The binder covers a mostly helical surface of the pyrroloquinoline quinone biosynthesis peptide chaperone PqqD, from a candidate-phylum bacterium. Hydrophobic side chains form the middle of this surface, with arginines, a glutamate and polar loop residues around them.

Target sequence: MSAVSPDNRPRLAPKARLRWDRKAARYMLLYPERGLVLNATAADVVQLCTGEHTVGVIVERLTAKYAAQPREAIEQEVLTFLTRMAERGLIRNGDD

Starting nanobody sequence: DVQLVESGGGLVQAGGSLRVSCAASGRTSDLSAMGWFRQAPGKEREFVAAIRLKTGSTYYADSVKGRFTISRDSAKNTVYLQMNSLKPEDTAVYYCAADELHLLLELESAADAEYWGQGTQVTVSS

Residues are numbered sequentially along each chain, not by an antibody scheme. All structures, and every judgment that binding rose, fell or held steady, came from computation rather than measurement. Each mutant was compared with the parent sequence, meaning the best design up to that point.

## Mutant 1: S32D and L103V

Computed binding went down with S32D in CDR1 and L103V in CDR3. The binder's S32 had rested against target R84. Its L103 had lain among target T41, A42, V45, E77, V78 and F81, with backbone hydrogen bonds to N39 and T41. The mutant could not be placed reliably, and the effects of the two substitutions could not be separated here.

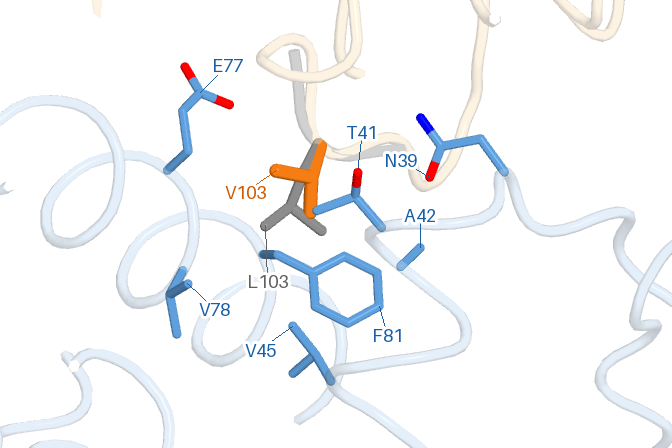
L103V among target N39, T41, A42, V45 and F81, with the old side chain gray, the new one orange and target residues blue. Only one of the repeated predictions is pictured each time, with dashes for its possible hydrogen bonds; the text follows the consensus of the predictions, so the two can differ.

## Mutant 2: L103Y and E114D

Pairing L103Y with E114D, both in CDR3, was predicted to weaken binding. The binder's E114 had only grazed target L36 and V37, whereas L103 was well surrounded. A bulky tyrosine with a polar hydroxyl may fit that space poorly, but no dependable structure emerged to show it.

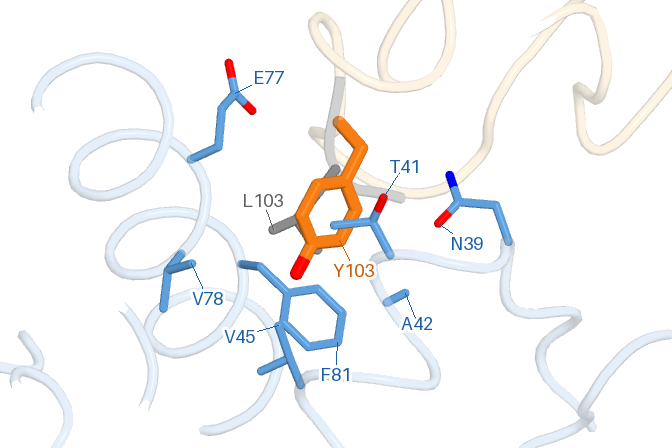
L103Y beside target T41, A42, V45, V78 and F81.

## Mutant 3: L103I and Y115W

Predicted binding was weaker with L103I and Y115W. The binder's Y115, in CDR3, had made only glancing contact with target R34. Isoleucine matches leucine in size but branches nearer the backbone, so shape may matter at position 103. The binding mode was uncertain, and the tryptophan may also have contributed.

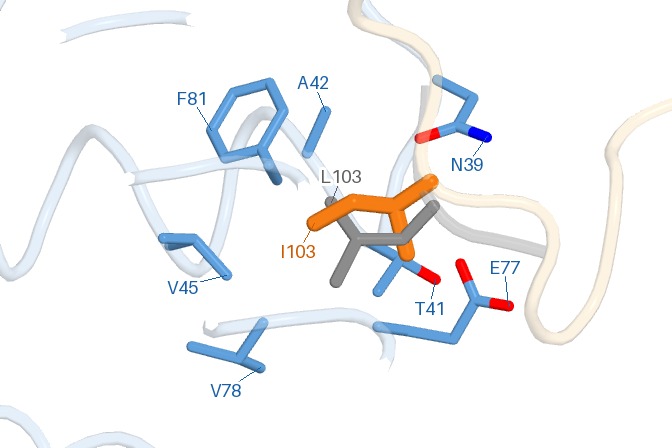
L103I with target T41, A42, V45, E77 and F81.

## Mutant 4: L103V

On its own, L103V was predicted to destabilize the complex, so the loss in mutant 1 did not require S32D. Although the mutant had no reliable placement, valine is a carbon shorter than leucine and probably could not reach as far between the target helices.

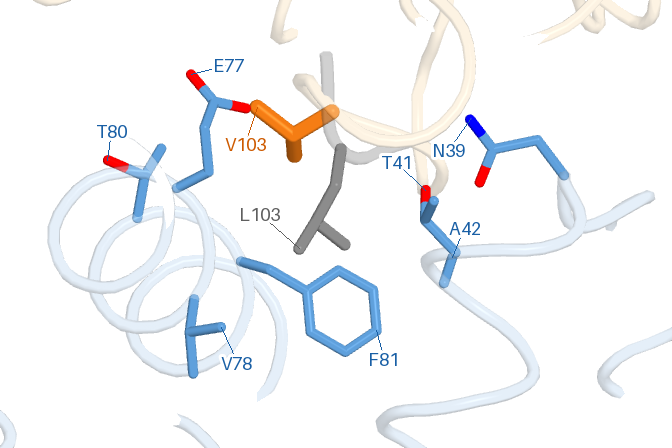
L103V laid onto the earlier design's pose, near target T41, A42, T80 and F81.

## Mutant 5: H102G and L104N

The CDR3 substitutions H102G and L104N sent computed binding down. The binder's H102 had hydrogen-bonded to the backbone of target V37 and N39 and lain against L38 and N39. The backbone of binder L104 had bonded to target E77. The new contacts could not be established. Glycine removes a side chain and may loosen the loop, but neither substitution was tested alone.

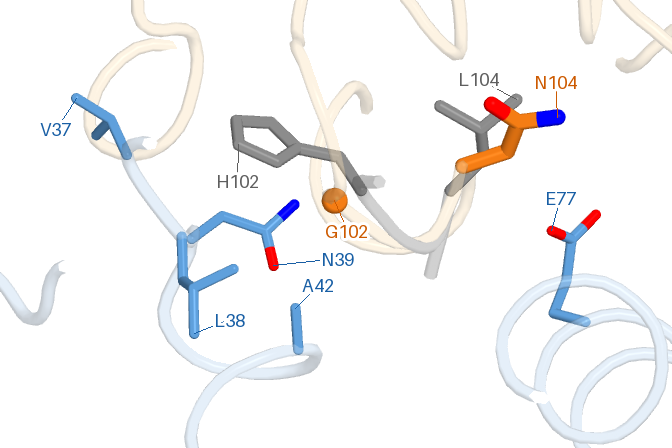
H102G and L104N with target V37, L38, N39 and E77.

## Mutant 6: S32D and H102M

Predicted binding was much stronger with S32D and H102M, and this mutant became the parent sequence. The binder's D32 stayed against target R84, while M102 kept contact with target N39 but gave up histidine's hydrogen bonds. Elsewhere, binder D30 gained a salt bridge to target R88, binder L105 reached target T41, and binder K54 came near the like-charged target R84.

An acid plausibly suits this arginine-rich edge, and flexible methionine may let CDR3 settle more comfortably. The contacts did not clearly explain so large a gain, however, and neither substitution could be credited separately.

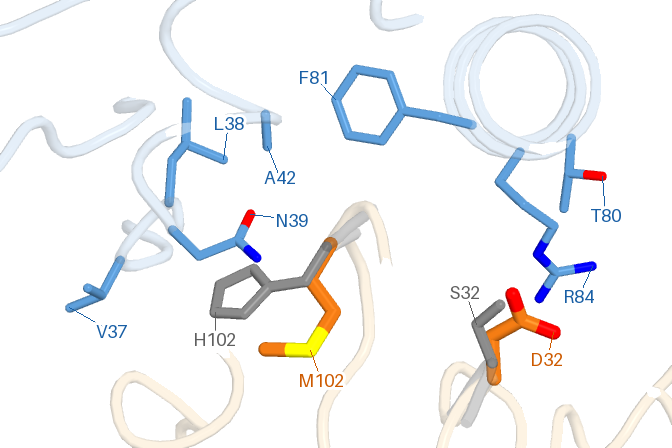
H102M and S32D with target V37, L38, N39, F81 and R84.

## Mutant 7: L103V

In the new parent sequence, L103V was predicted to weaken binding greatly. Valine still touched target T41, A42 and F81 and kept the backbone hydrogen bond to N39. It lost target V45, E77 and V78 and the backbone bond to T41, consistent with a side chain too short for the site. Salt bridges from binder D30 to target R88 and binder D112 to target R26 also disappeared, although one formed between binder D32 and target R84.

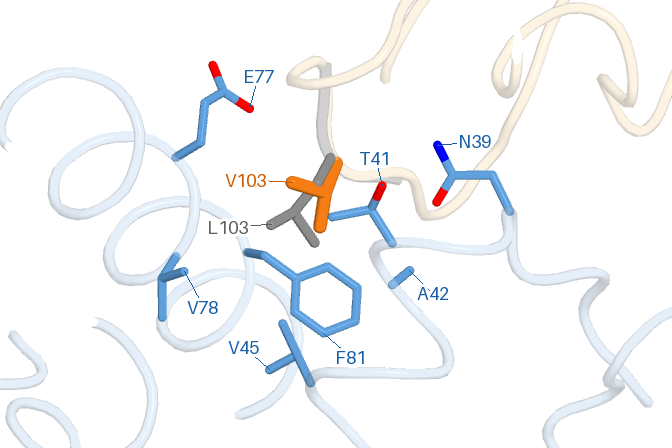
L103V against target T41, A42, V45, E77, V78 and F81.

## Mutant 8: E106N and D112E

Computed binding went down when E106N and D112E were combined in CDR3. The binder's E106 had leaned on target Y66, but N106 found no steady partner. Binder E112 lost aspartate's salt bridge to target R26 and instead made hydrogen bonds involving the backbone, to target R26 and A40. Either loss could have mattered.

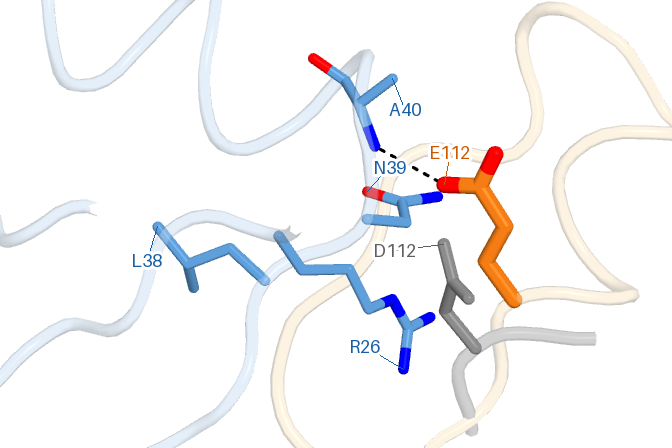
D112E next to target R26, L38, N39 and A40.

## Mutant 9: R52Y

R52Y, in CDR2, was predicted to stabilize the complex and was carried forward. The arginine had formed a salt bridge with target E77 and touched T80, whereas the tyrosine lay against target R84. Binder D32 gained a salt bridge to that arginine, and binder K54 was no longer close to it. Binder E100 added contacts with target L36 and R88. Replacing a positive charge with an aromatic ring probably gave target R84 better surroundings, outweighing the lost salt bridge.

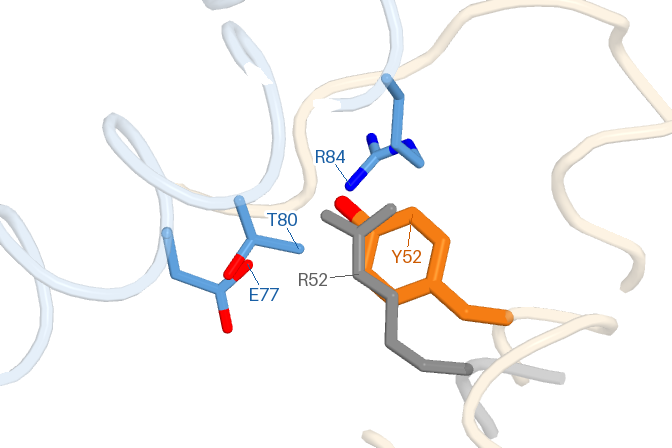
R52Y with target E77, T80 and R84.

## Mutant 10: Y59K

Predicted binding was about the same with Y59K in CDR2, and the parent sequence was retained. Tyrosine's hydrogen bond and packing with target E77 gave way to a salt bridge from lysine, and binder Y52 also came to touch that glutamate. The two arrangements appeared to be of similar value.

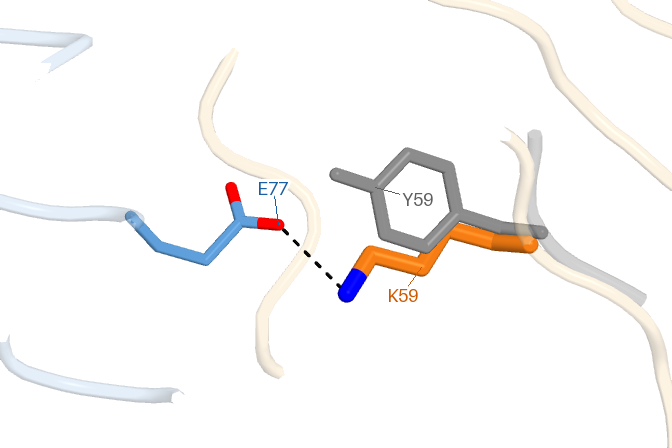
Y59K beside target E77.

## Mutant 11: L105G

Computed binding went down sharply with L105G in CDR3. The leucine had nestled against target T41, I74 and E77, with a backbone hydrogen bond to Q69. No trustworthy structure resulted, but glycine probably left this patch uncovered and made the loop more flexible.

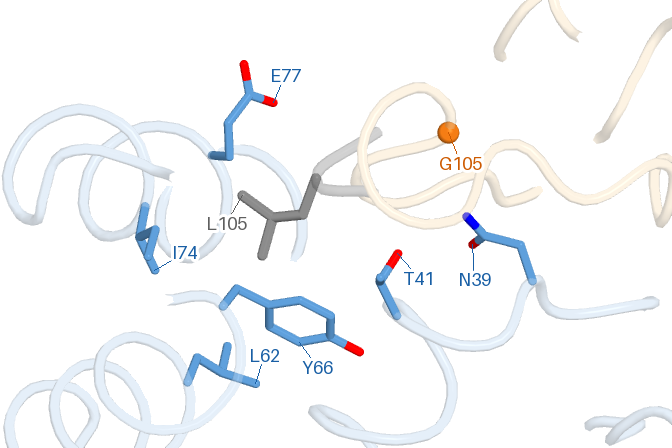
L105G laid onto the earlier design's pose, near target T41, Y66, I74 and E77.

## Mutant 12: D112E

D112E alone was predicted to weaken binding. In this parent sequence, binder D112 already hydrogen-bonded to target R26 and A40 and touched N39. Glutamate kept those contacts but no longer packed against target R26, and binder A113 lost its backbone bond to the same arginine. The extra methylene may have nudged this stretch of CDR3 away, a cost that a new hydrogen bond from binder Y52 to target R84 apparently did not offset.

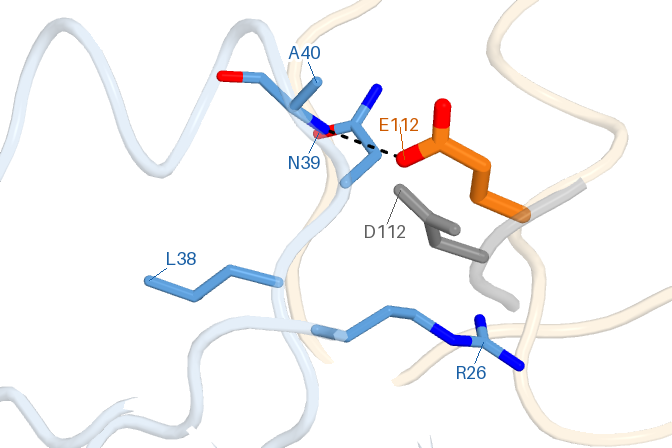
D112E with target R26, N39 and A40.

## Mutant 13: L103V and D112E

Together, L103V and D112E made predicted binding much weaker. They altered both the binder's leucine against target T41, A42, E77 and F81 and its aspartate beside target R26. The resulting contacts were uncertain, but the outcome agreed with the losses computed for each substitution alone.

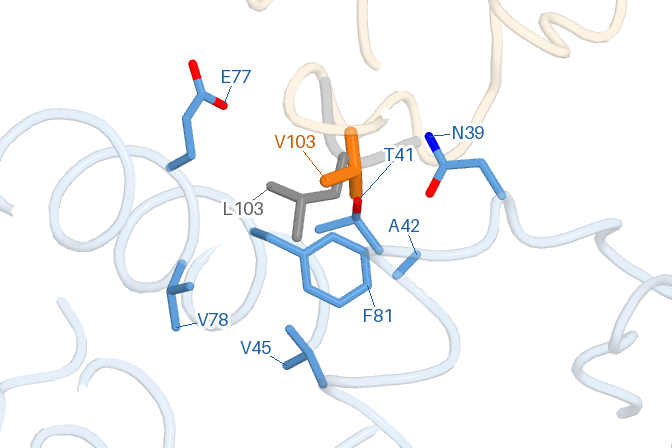
L103V near target N39, T41, A42, E77 and F81.

## Mutant 14: L101G and D112E

L101G with D112E was predicted to destabilize the complex severely. The binder's L101, in CDR3, had occupied a hydrophobic patch formed by target L36, L38, F81 and M85. The mutant could not be positioned with confidence. Emptying that patch was probably costly, although D112E was also unfavorable by itself.

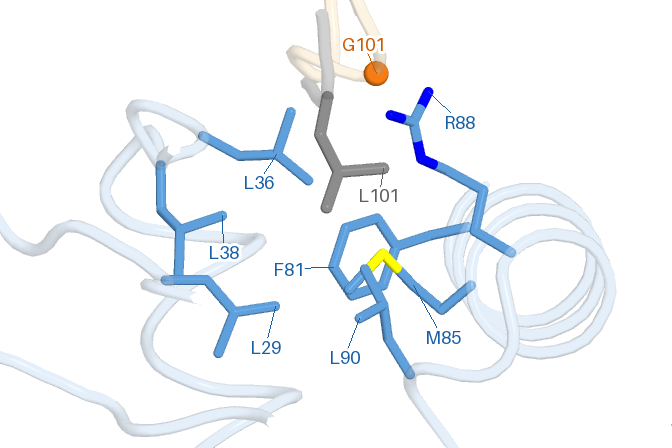
L101G among target L36, L38, F81 and M85.

## Mutant 15: L101S and L103I

With L101S and L103I, computed binding went far down. Both binder leucines had touched target F81, and no reliable binding mode was found without them. Small, polar serine is a poor match for a hydrophobic patch, and isoleucine may have had the wrong shape, but their shares of the loss remained unknown.

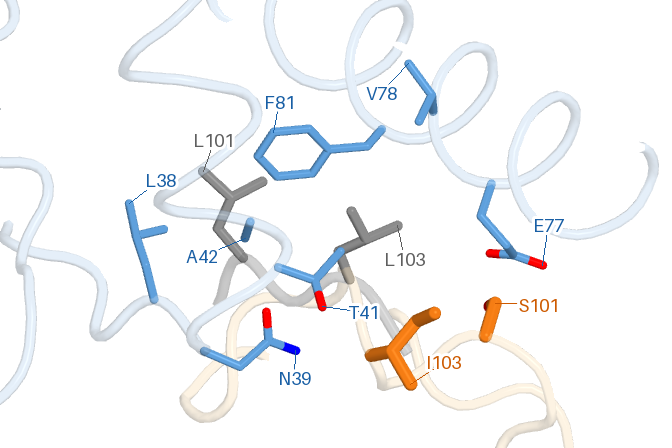
L101S and L103I with target L38, T41, A42 and F81.

## Mutant 16: S57N and L105I

S57N in CDR2 and L105I in CDR3 were together predicted to strengthen binding, and both were kept. Binder position 57 had no steady target contact before or after. Binder I105 retained target T41, I74 and E77, added Y66, and lost the backbone bond to Q69. Broader packing is a plausible explanation, although an indirect effect of S57N could not be excluded.

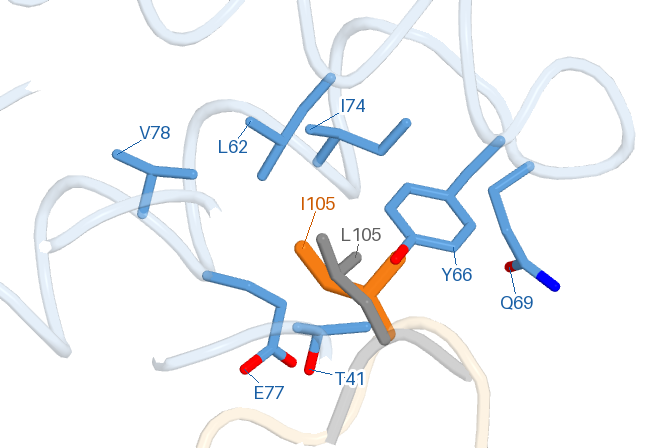
L105I among target T41, Y66, Q69, I74 and E77.

## What the predictions favored

Mutant 16 was the best design overall, carrying S32D, R52Y, S57N, H102M and L105I. Its predicted binding was much stronger than that of the starting nanobody, and its interface was modelled with moderate confidence.

Final sequence: DVQLVESGGGLVQAGGSLRVSCAASGRTSDLDAMGWFRQAPGKEREFVAAIYLKTGNTYYADSVKGRFTISRDSAKNTVYLQMNSLKPEDTAVYYCAADELMLLIELESAADAEYWGQGTQVTVSS

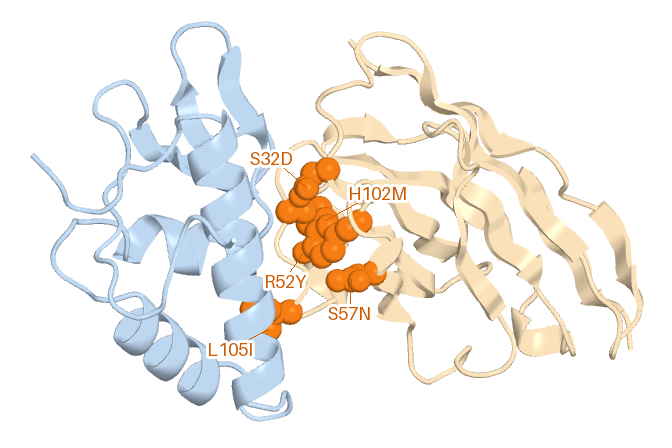
The whole final complex, with the target pale blue, the binder pale orange and side chains that differ from the start as orange spheres.

The predictions favored a hydrophobic CDR3 core at binder positions 101, 103 and 105. L101 covered target L36, L38, F81 and M85. L103 fitted between the target helices, with its backbone bonded to target N39 and T41, and every mutant that replaced it fared worse. Position 105 called for a substantial aliphatic side chain against target T41 and I74, with isoleucine in the best design.

Around this core, the favored design met the target's arginines with acids: binder D30 paired with target R34, binder D32 with target R84, and binder E100 with target R34 and R88. On the binder, aspartate was preferred to glutamate at 112 and tyrosine to arginine at 52, while tyrosine and lysine served about equally at 59. Methionine at 102 was supported only in combination with S32D. The predictions argued against shortening or reshaping L103, lengthening D112, and putting glycine or a small polar residue in the hydrophobic core.